The starting design is a 67-residue minibinder against a GIY-YIG nuclease family protein from a Chloroflexota bacterium.

Target: MTTRNNSGTYALVIYLPRTQTIRIGALGEHKFSRGYYMYIGSAMNGLAARIARHLVHNRLANRSHNERDQRAVSRWRERKKKMHWHIDYLLEHARVTEVMTHQGTERFECLWAQAALALPKTKVVVPRFGASDCKCATHLIYFGRRPPEEMKDEG

Starting design: MEEDDGVRRYHFDPDDPSDRRRIMEQAREDIKAPPDDSYSRARKARARVMMAVFEVLEERRRRRRRR

Predicted structure:
């Protein structure tokens, strides 16, 4: 087992299909607008396992939104009892569409967050989201409301 | 590589020159995409994040060659 497979920095690109208020654990309730977000994290022991955990969590949450799939609803109810990270709360309502990884022993989490926040028209929705051990404003970056395919020129 | 779950995965190794070149070329194209919507901005963020890492590591390599 190599250290490159065990550690690194990652980002989740996340789509929220509906504007809604979501409680993010102890950070309280925040209004999340529809659109794309990027969550940035790191894992120093078990990068692949950490990512798999997020994706399984998200898949179960997504399937629980279909009330016709009663088994998925039941499994999701049990999984909600084990929320661990701020991102767990958002992933109940949103869908992960992309994962980016950089394997290595150096943590680039703050560098990534600063680079993304420096882009125009990004917003901080939840101050200090996932940023407990650095000075970043947030590790969750919002990219605005408008998806292009559904809101192209009507006329 | 995309898995059965419909999630697109991007993995890169900044120490592999071919991976570095390929990723940087794609990132430069993504940065040029129009910033008209939420998804385009997410693509630019992915690109900018990748570029930031490569810029730091390349600067470190230049400093080591001078020492």
């Amino acid at each position: 087992m190599t250290t490159r497979n065990n550690s690194g920095t990652y980002a989740l690109v996340i789509y929220l299909p509906r504007t809604q208020t979501i409680r993010i654990g102890a950070l309280g309730e925040h209004k999340f607008s529809r659109g794309y977000y990027m969550y940035i994290g790191s894992a120093m022991n078990g990068l692949a396992a950490r990512i798999a955990r997020h994706l399984v969590h998200n898949r179960l949450a997504n399937r629980s939104h279909n009330e016709r799939d009663q088994r998925a609803v039941s499994r999701w109810r049990e999984r909600k009892k084990k929320m661990h990270w701020h991102i767990d709360y958002l992933l109940e309502h949103a869908r992960v569409t992309e994962v980016m990884t950089h394997q290595g022993t150096e943590r680039f989490e703050c560098l990534w967050a600063q680079a993304a926040l420096a882009l125009p028209k990004t917003k901080v929705v939840v101050p200090r989201f996932g940023a407990s051990d650095c000075k970043c404003a947030t590790h969750l970056i919002y990219f605005g409301r408008r998806p292009p395919e559904e809101m192209k020129d009507e006329g | 590589m995309e898995e059965d779950d419909g999630v697109r995965r991007y993995h890169f190794d900044p120490d592999d020159p071919s991976d570095r070149r390929r990723i940087m070329e794609q990132a430069r194209e993504d940065i040029k995409a129009p910033p008209d919507d939420s998804y385009s901005r997410a693509r630019k963020a992915r690109a900018r994040v990748m570029m930031a890492v490569f810029e730091v590591l390349e600067e470190r390599r230049r400093r080591r060659r001078r020492r």

The binder's strand, around Arg8 to Phe12, pairs with the target's strand from Thr97 to Thr101. A binder loop meets the target near Arg146, and the long helix that follows lies across the target's Phe143, Met100, Trp112 and Leu111. Binder Tyr39 and Arg46 both bond to the target's Glu98.

All structures and outcomes here are computed, and no affinity is measured. Each mutant carries several swaps, always in the binder, and is compared with the parent, the best design so far.

## Mutant 1

What does Asp13→Asn + Ser38→Gly + Ala42→Val do?

Prediction: This is a better predicted binder, and it becomes the parent. Ala42 touches only the target's Phe143, while valine also reaches Val13 and Tyr36, plausibly filling a hydrophobic gap. Gly38 trades serine's contacts for a backbone hydrogen bond with target Arg145. Position 13 has no steady contact either way.

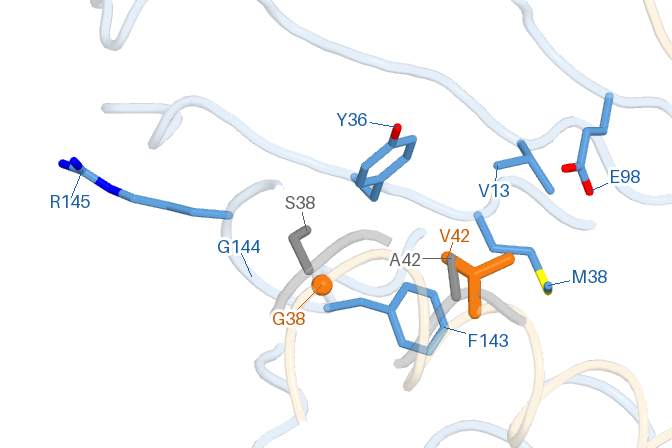
Ser38→Gly + Ala42→Val near target Val13, Tyr36, Phe143 and Arg145, with old side chains gray, new ones orange and target residues blue. Throughout, dashed lines are the polar contacts of just the one model drawn; the description keeps to bonds found in a majority of the models.

## Mutant 2

How does Arg46→Trp + Ala52→Leu fare?

Prediction: The mutant is predicted to bind worse. Trp46 keeps the target's Met100 and adds Trp112, but gives up the salt bridge to Glu98. Leu52 shifts from target Leu111 to Ala115, perhaps because it is too long for alanine's place.

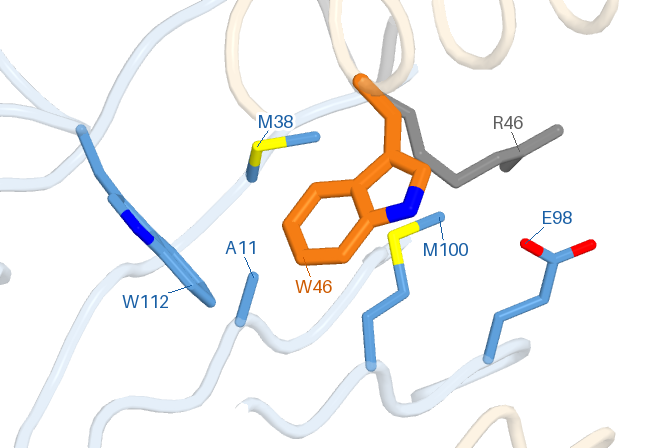
Arg46→Trp beside target Glu98, Met100 and Trp112.

## Mutant 3

What follows from Asp37→Arg + Val56→Ser?

Prediction: A far poorer predicted binder results. Arg37 leaves the target's Pro147 and only grazes Glu149 and Glu150. Polar Ser56 meets target Leu111, whereas valine rests on Phe108. Binder residues 38, 39 and 42 also lose contacts, including Tyr39's hydrogen bond to target Glu98, suggesting that the start of the helix is unsettled.

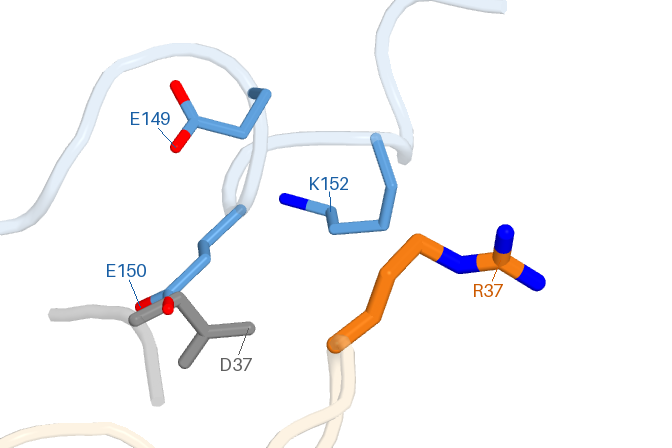
Asp37→Arg near target Glu149 and Glu150, with the old binder laid onto the new pose.

## Mutant 4

Where does Arg8→Phe + Gly38→Ser + Ala52→Gly lead?

Prediction: It is predicted to bind worse. Phe8 preserves the strand pairing, and the restored Ser38 bonds to the target's backbone at Gly144 and Arg145. Gly52, however, nearly loses target Leu111. Glycine also tends to weaken helices, making it a reasonable suspect.

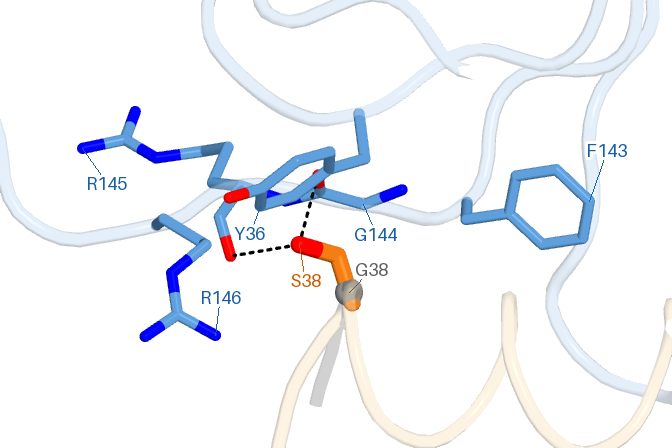
Gly38→Ser beside target Phe143, Gly144 and Arg145.

## Mutant 5

What about Lys44→Tyr + Ala52→Val?

Prediction: Predicted binding is about the same, so the parent stays. Each helix position keeps its target partner, Leu119 for Tyr44 and Leu111 for Val52. Both sites seem to accept a modest change of shape.

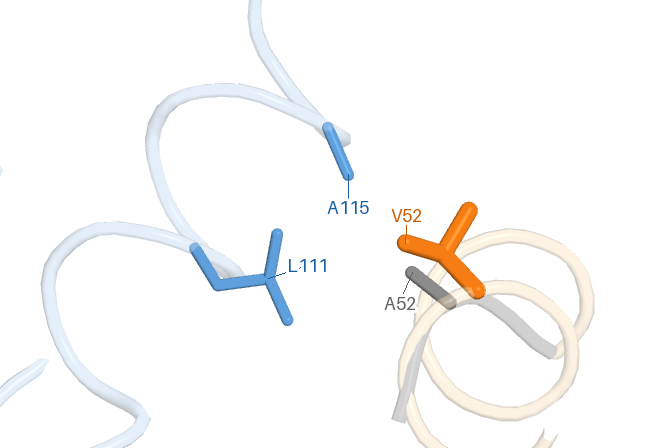
Ala52→Val beside target Leu111 and Ala115.

## Mutant 6

How does Val7→Ala + Arg41→Lys + Arg46→Gln compare?

Prediction: This one is a poorer predicted binder. Just before the strand, Ala7 keeps the target's Val96 but no longer reaches Glu98. Gln46 replaces the salt bridge to that glutamate with a neutral hydrogen bond. Lys41 still lies on target Leu119 and Phe143, so the cost may come from the thinner contact around Glu98.

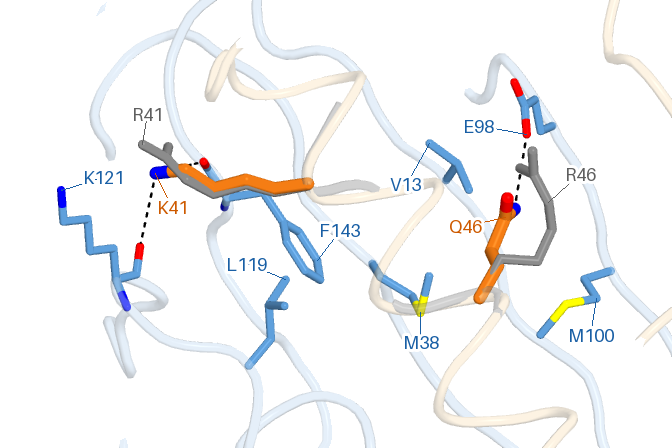
Arg41→Lys + Arg46→Gln among target Glu98, Met100, Leu119 and Phe143.

## Mutant 7

What comes of Phe12→Leu + Val49→Ile?

Prediction: The pair is predicted to bind better and is carried forward. From the strand, Leu12 adds the target's Met100 and Trp112 to phenylalanine's contacts, along with a backbone hydrogen bond to Thr101. From the helix, Ile49 keeps target Met100 and Trp112 and extends to Met38. The two branched side chains appear to fill one hydrophobic patch from opposite sides.

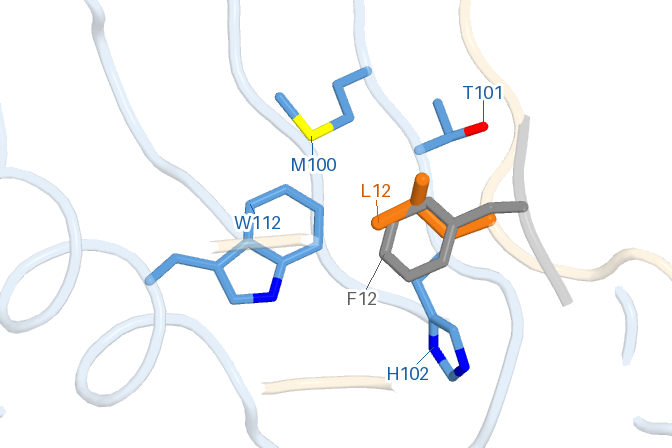
Phe12→Leu beside target Met100, Thr101, His102 and Trp112.

## Mutant 8

What is the effect of Val7→Arg + Asp37→Gly + Arg43→Asp?

Prediction: The result is a poorer predicted binder. Arg7 gains hydrogen bonds to the target's Asn58 and Val96 backbone, but sits near positive Arg59. Asp43, at a position previously out of contact, brings negative charge near target Glu98. Gly37 lets go of target Pro147. Repulsion between like charges may outweigh the new bonds.

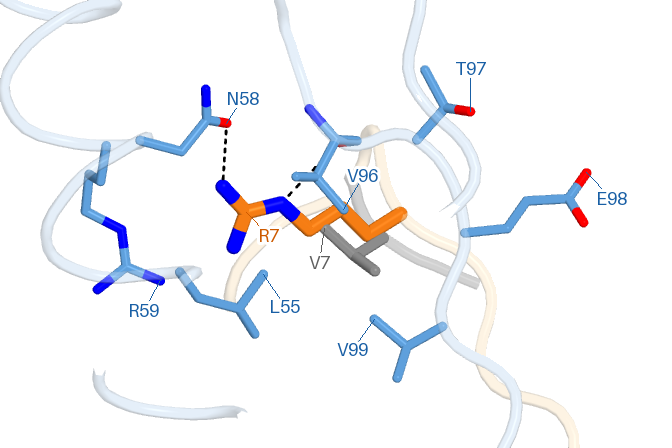
Val7→Arg among target Leu55, Asn58, Arg59 and Val96.

## Mutant 9

What happens with Asp37→Leu + Ala45→Leu + Arg60→Ala?

Prediction: It is predicted to bind far worse. Leu45 adds the target's Met38 and Leu119 to alanine's contacts, but Leu37 finds no steady partner and Ala60 loses the salt bridge to target Glu106. Binder Tyr39 also loses target Tyr36 and its hydrogen bond to Glu98. A larger residue at 45 may be levering the helix out of place.

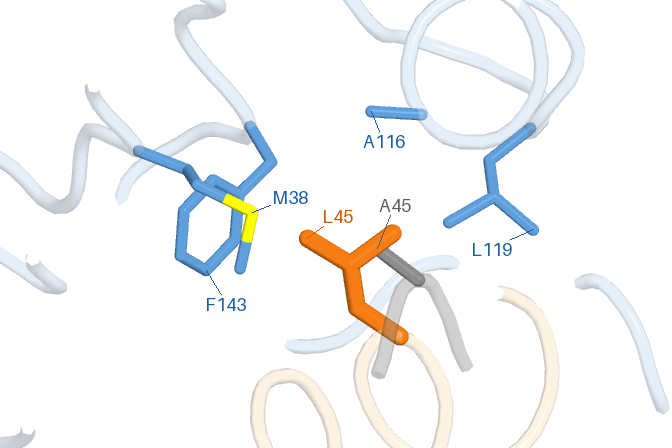
Ala45→Leu among target Met38, Ala116, Leu119 and Phe143.

## Mutant 10

And Tyr10→Lys + Tyr39→Trp + Lys44→Pro?

Prediction: This is a far poorer predicted binder. Lys10 keeps tyrosine's strand contacts. Trp39, lacking the hydroxyl, loses the hydrogen bond to the target's Glu98 and leaves Tyr36 too. Pro44 scarcely reaches target Leu119, and proline interrupts a helix's backbone hydrogen bonds. Either helix swap could explain the drop.

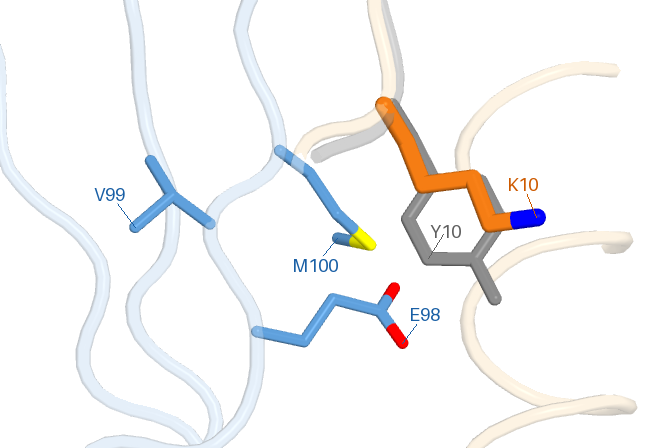
Tyr10→Lys beside target Glu98, Val99 and Met100.

## Mutant 11

What does Arg41→Asn + Arg46→Phe + Val53→Leu bring?

Prediction: The mutant is predicted to bind about as well as the parent, which stays. Asn41 retains the target's Phe143, and Leu53 keeps His102 and Phe108 while losing Trp112. Phe46 rests on target Met100 without the Glu98 salt bridge, so that bridge is dispensable in at least this combination.

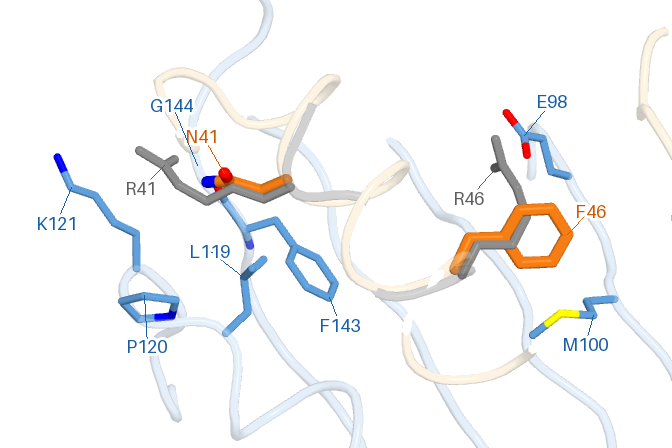
Arg41→Asn + Arg46→Phe near target Glu98, Met100, Leu119 and Phe143.

## Mutant 12

How does Tyr10→Trp + Lys44→Met + Ala52→Thr turn out?

Prediction: Neither a better nor a poorer predicted binder emerges, and the parent is kept. Trp10 holds the strand pairing and the target's Met100, though it no longer leans on Glu98. Met44 and Thr52 stay on target Leu119 and Leu111, so the main contacts change little.

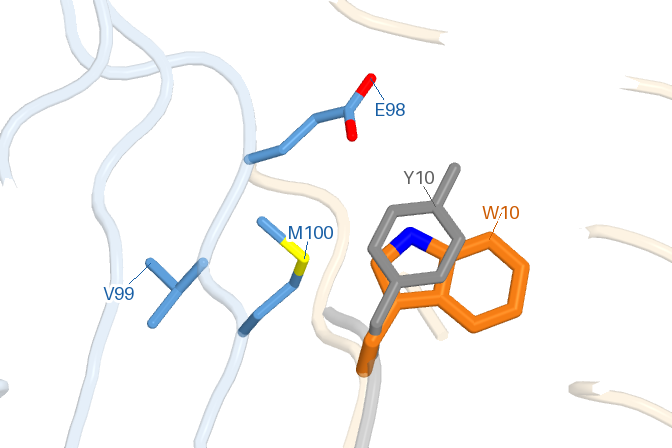
Tyr10→Trp beside target Glu98, Val99 and Met100.

## Mutant 13

What do we get from Arg41→Asp + Arg43→Glu + Ala52→Lys?

Prediction: We get a poorer predicted binder. Asp41 keeps the target's Phe143 but loses Lys121 and the hydrogen bond to Phe143's backbone. Glu43 makes no steady contact, and Lys52 puts a long, charged side chain against hydrophobic target Leu111. The contacts do not single out a cause.

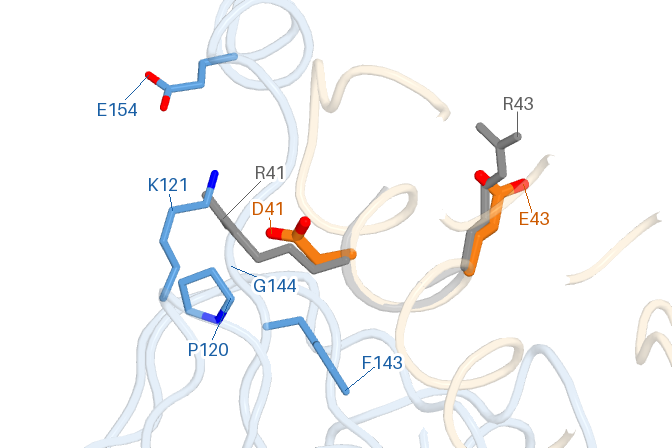
Arg41→Asp + Arg43→Glu near target Lys121 and Phe143.

## Mutant 14

Where does Tyr10→Trp + Pro35→Glu + Arg41→Leu leave us?

Prediction: The mutant is predicted to bind better and takes over as parent. Trp10 now hydrogen-bonds to the target's Glu98. In the loop, where proline has no steady contact, Glu35 meets target Pro120 and makes a backbone hydrogen bond to Lys121. Leu41 gives up arginine's hydrogen bond but keeps target Phe143, removing a positive charge near Lys121. Trp10 also appears in mutant 12 without a gain, so its companions may matter.

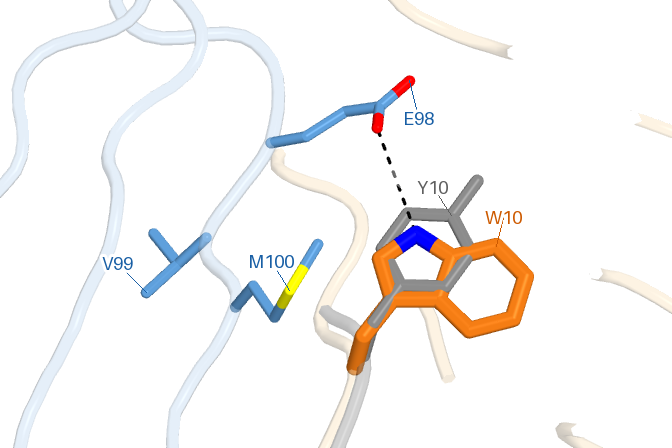
Tyr10→Trp with target Glu98, Val99 and Met100.

## Mutant 15

What should we expect from His11→Ile + Asp37→Gly + Leu57→Phe?

Prediction: It is a better predicted binder and becomes the parent. Leu57 only brushes the target, whereas phenylalanine's ring settles against His102, Glu106 and Phe108, a plausible source of the gain. Ile11 loses a hydrogen bond to target Thr101. Gly37 touches little, but neighbouring binder Asp36 gains a salt bridge to target Arg146. Since mutant 8 also has Gly37, that swap is no guarantee.

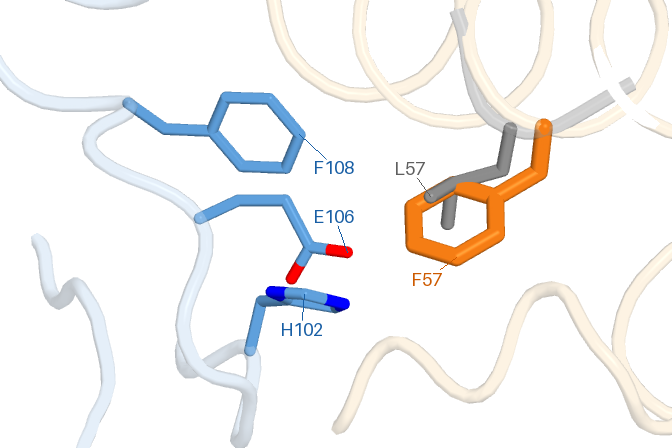
Leu57→Phe beside target His102, Glu106 and Phe108.

## Mutant 16

How does Asp36→Asn + Tyr39→Trp + Ala45→Phe fare?

Prediction: This mutant is predicted to bind far worse. Asn36 loses the salt bridge to the target's Arg146, and Trp39 again loses the Glu98 hydrogen bond. Phe45 reaches deep, adding target Met38, Ile40, Met100 and Trp112, yet binder Leu12 and Val42 each lose a hydrophobic partner. As with Leu45, the extra bulk may displace good contacts.

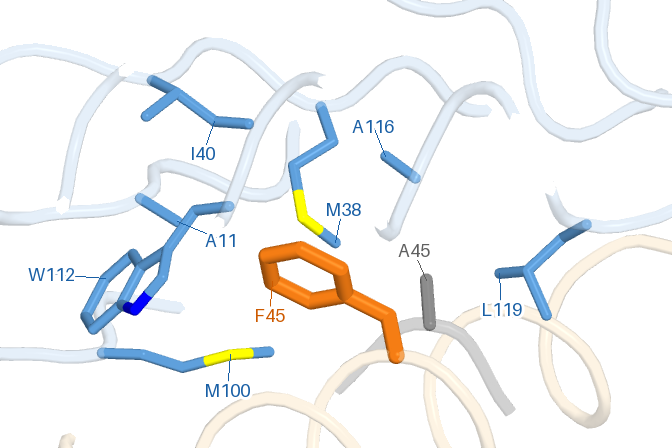
Ala45→Phe among target Met38, Ile40, Met100, Trp112 and Ala116.

## Mutant 17

What about Arg8→Lys + Leu41→Trp + Arg48→Val?

Prediction: Predicted binding holds roughly level, and the parent stays. Lys8 keeps the strand pairing. Trp41 spreads onto the target's Leu119 and Pro120 while binder Glu35 loses its contacts, which may be an even trade. Val48 still touches target Ala115 and Leu119, without arginine's hydrogen bond.

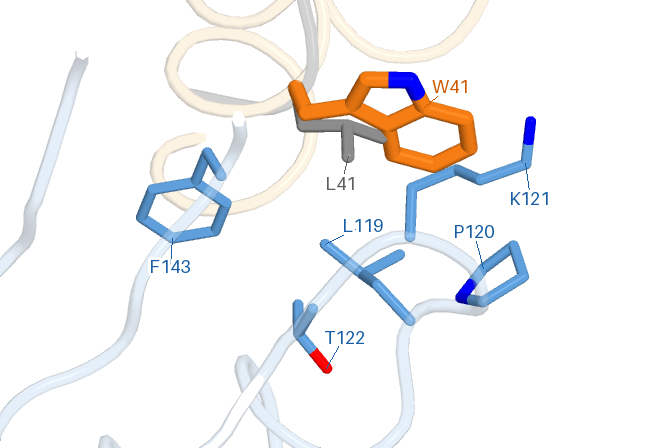
Leu41→Trp beside target Leu119, Pro120, Lys121 and Phe143.

## Mutant 18

What follows from Ile11→His + Leu41→Phe + Arg46→Ala?

Prediction: A far poorer predicted binder results. His11 regains its hydrogen bond to the target's Thr101, but Phe41 keeps only Phe143, and binder Glu35 loses its hold. Ala46 gives up the salt bridge to target Glu98 and, unlike Phe46 in mutant 11, nearly all contact with Met100. Losing both may be what costs so much.

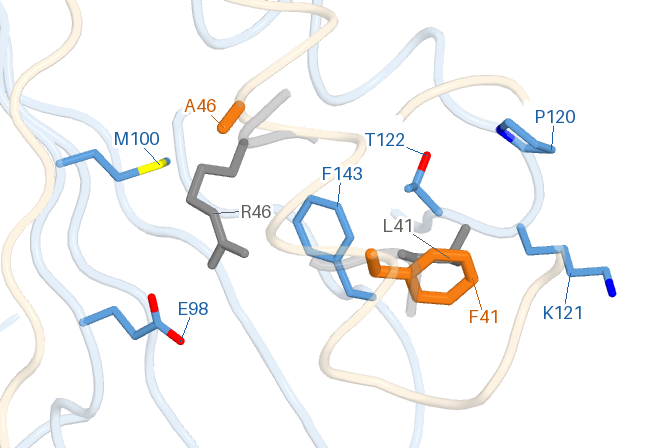
Leu41→Phe + Arg46→Ala near target Glu98, Met100, Lys121 and Phe143.

## Mutant 19

What does Lys44→Arg + Arg48→Gly do?

Prediction: It is predicted to bind about the same, leaving the parent in place. Arg44 rests on the target's Leu119 as lysine does. Gly48 gives up Leu119 and the hydrogen bond to target Ala115, suggesting that this edge of the interface contributes little.

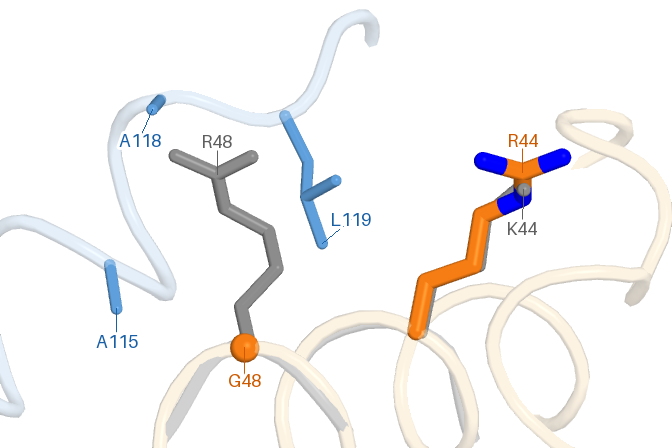
Arg48→Gly + Lys44→Arg near target Ala115, Ala118 and Leu119.

## What this target wants

The best design is mutant 15, which also inherits the swaps of mutants 1, 7 and 14. It is predicted to bind far better than the starting design, with a confidently modelled interface.

Final design: MEEDDGVRRWILNPDDPSDRRRIMEQAREDIKAPEDGGYSLVRKARARIMMAVFEVFEERRRRRRRR

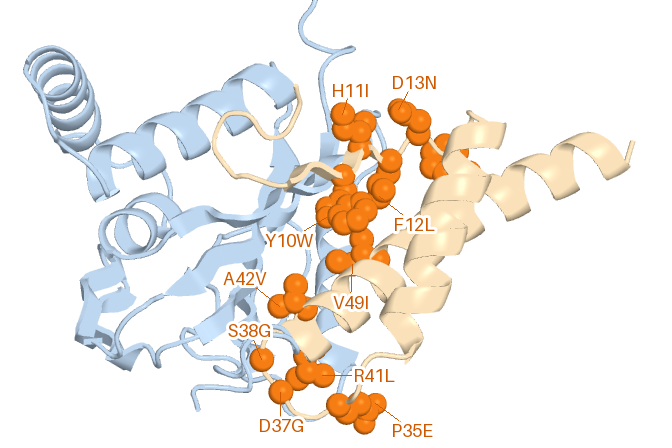
The final complex, with the target pale blue, the binder pale orange and side chains that differ from the start as orange spheres.

The predictions favor a binder strand paired with the target's Thr97 to Thr101, beside a helix with closely fitted hydrophobic side chains. Because swaps come in groups, each position's share is an inference. Binder Leu12 and Ile49 suit the target's Met100 and Trp112, Val42 suits its Val13, Tyr36 and Phe143, and Phe57 suits its His102 and Phe108.

Around the target's Glu98, the predictions favor binder Tyr39 with its hydrogen bond, and a side chain at 46 long enough to cover target Met100, with arginine the safest choice. Binder Asp36 and Arg60 add salt bridges to target Arg146 and Glu106. Binder position 45 does best as alanine, and 52 as alanine, valine or threonine, while 44 and 48 are more forgiving.

The predictions disfavor bulk at binder positions 37 and 45, tryptophan at 39, alanine at 46, proline within the helix, and like charges facing the target's Glu98 or Arg59.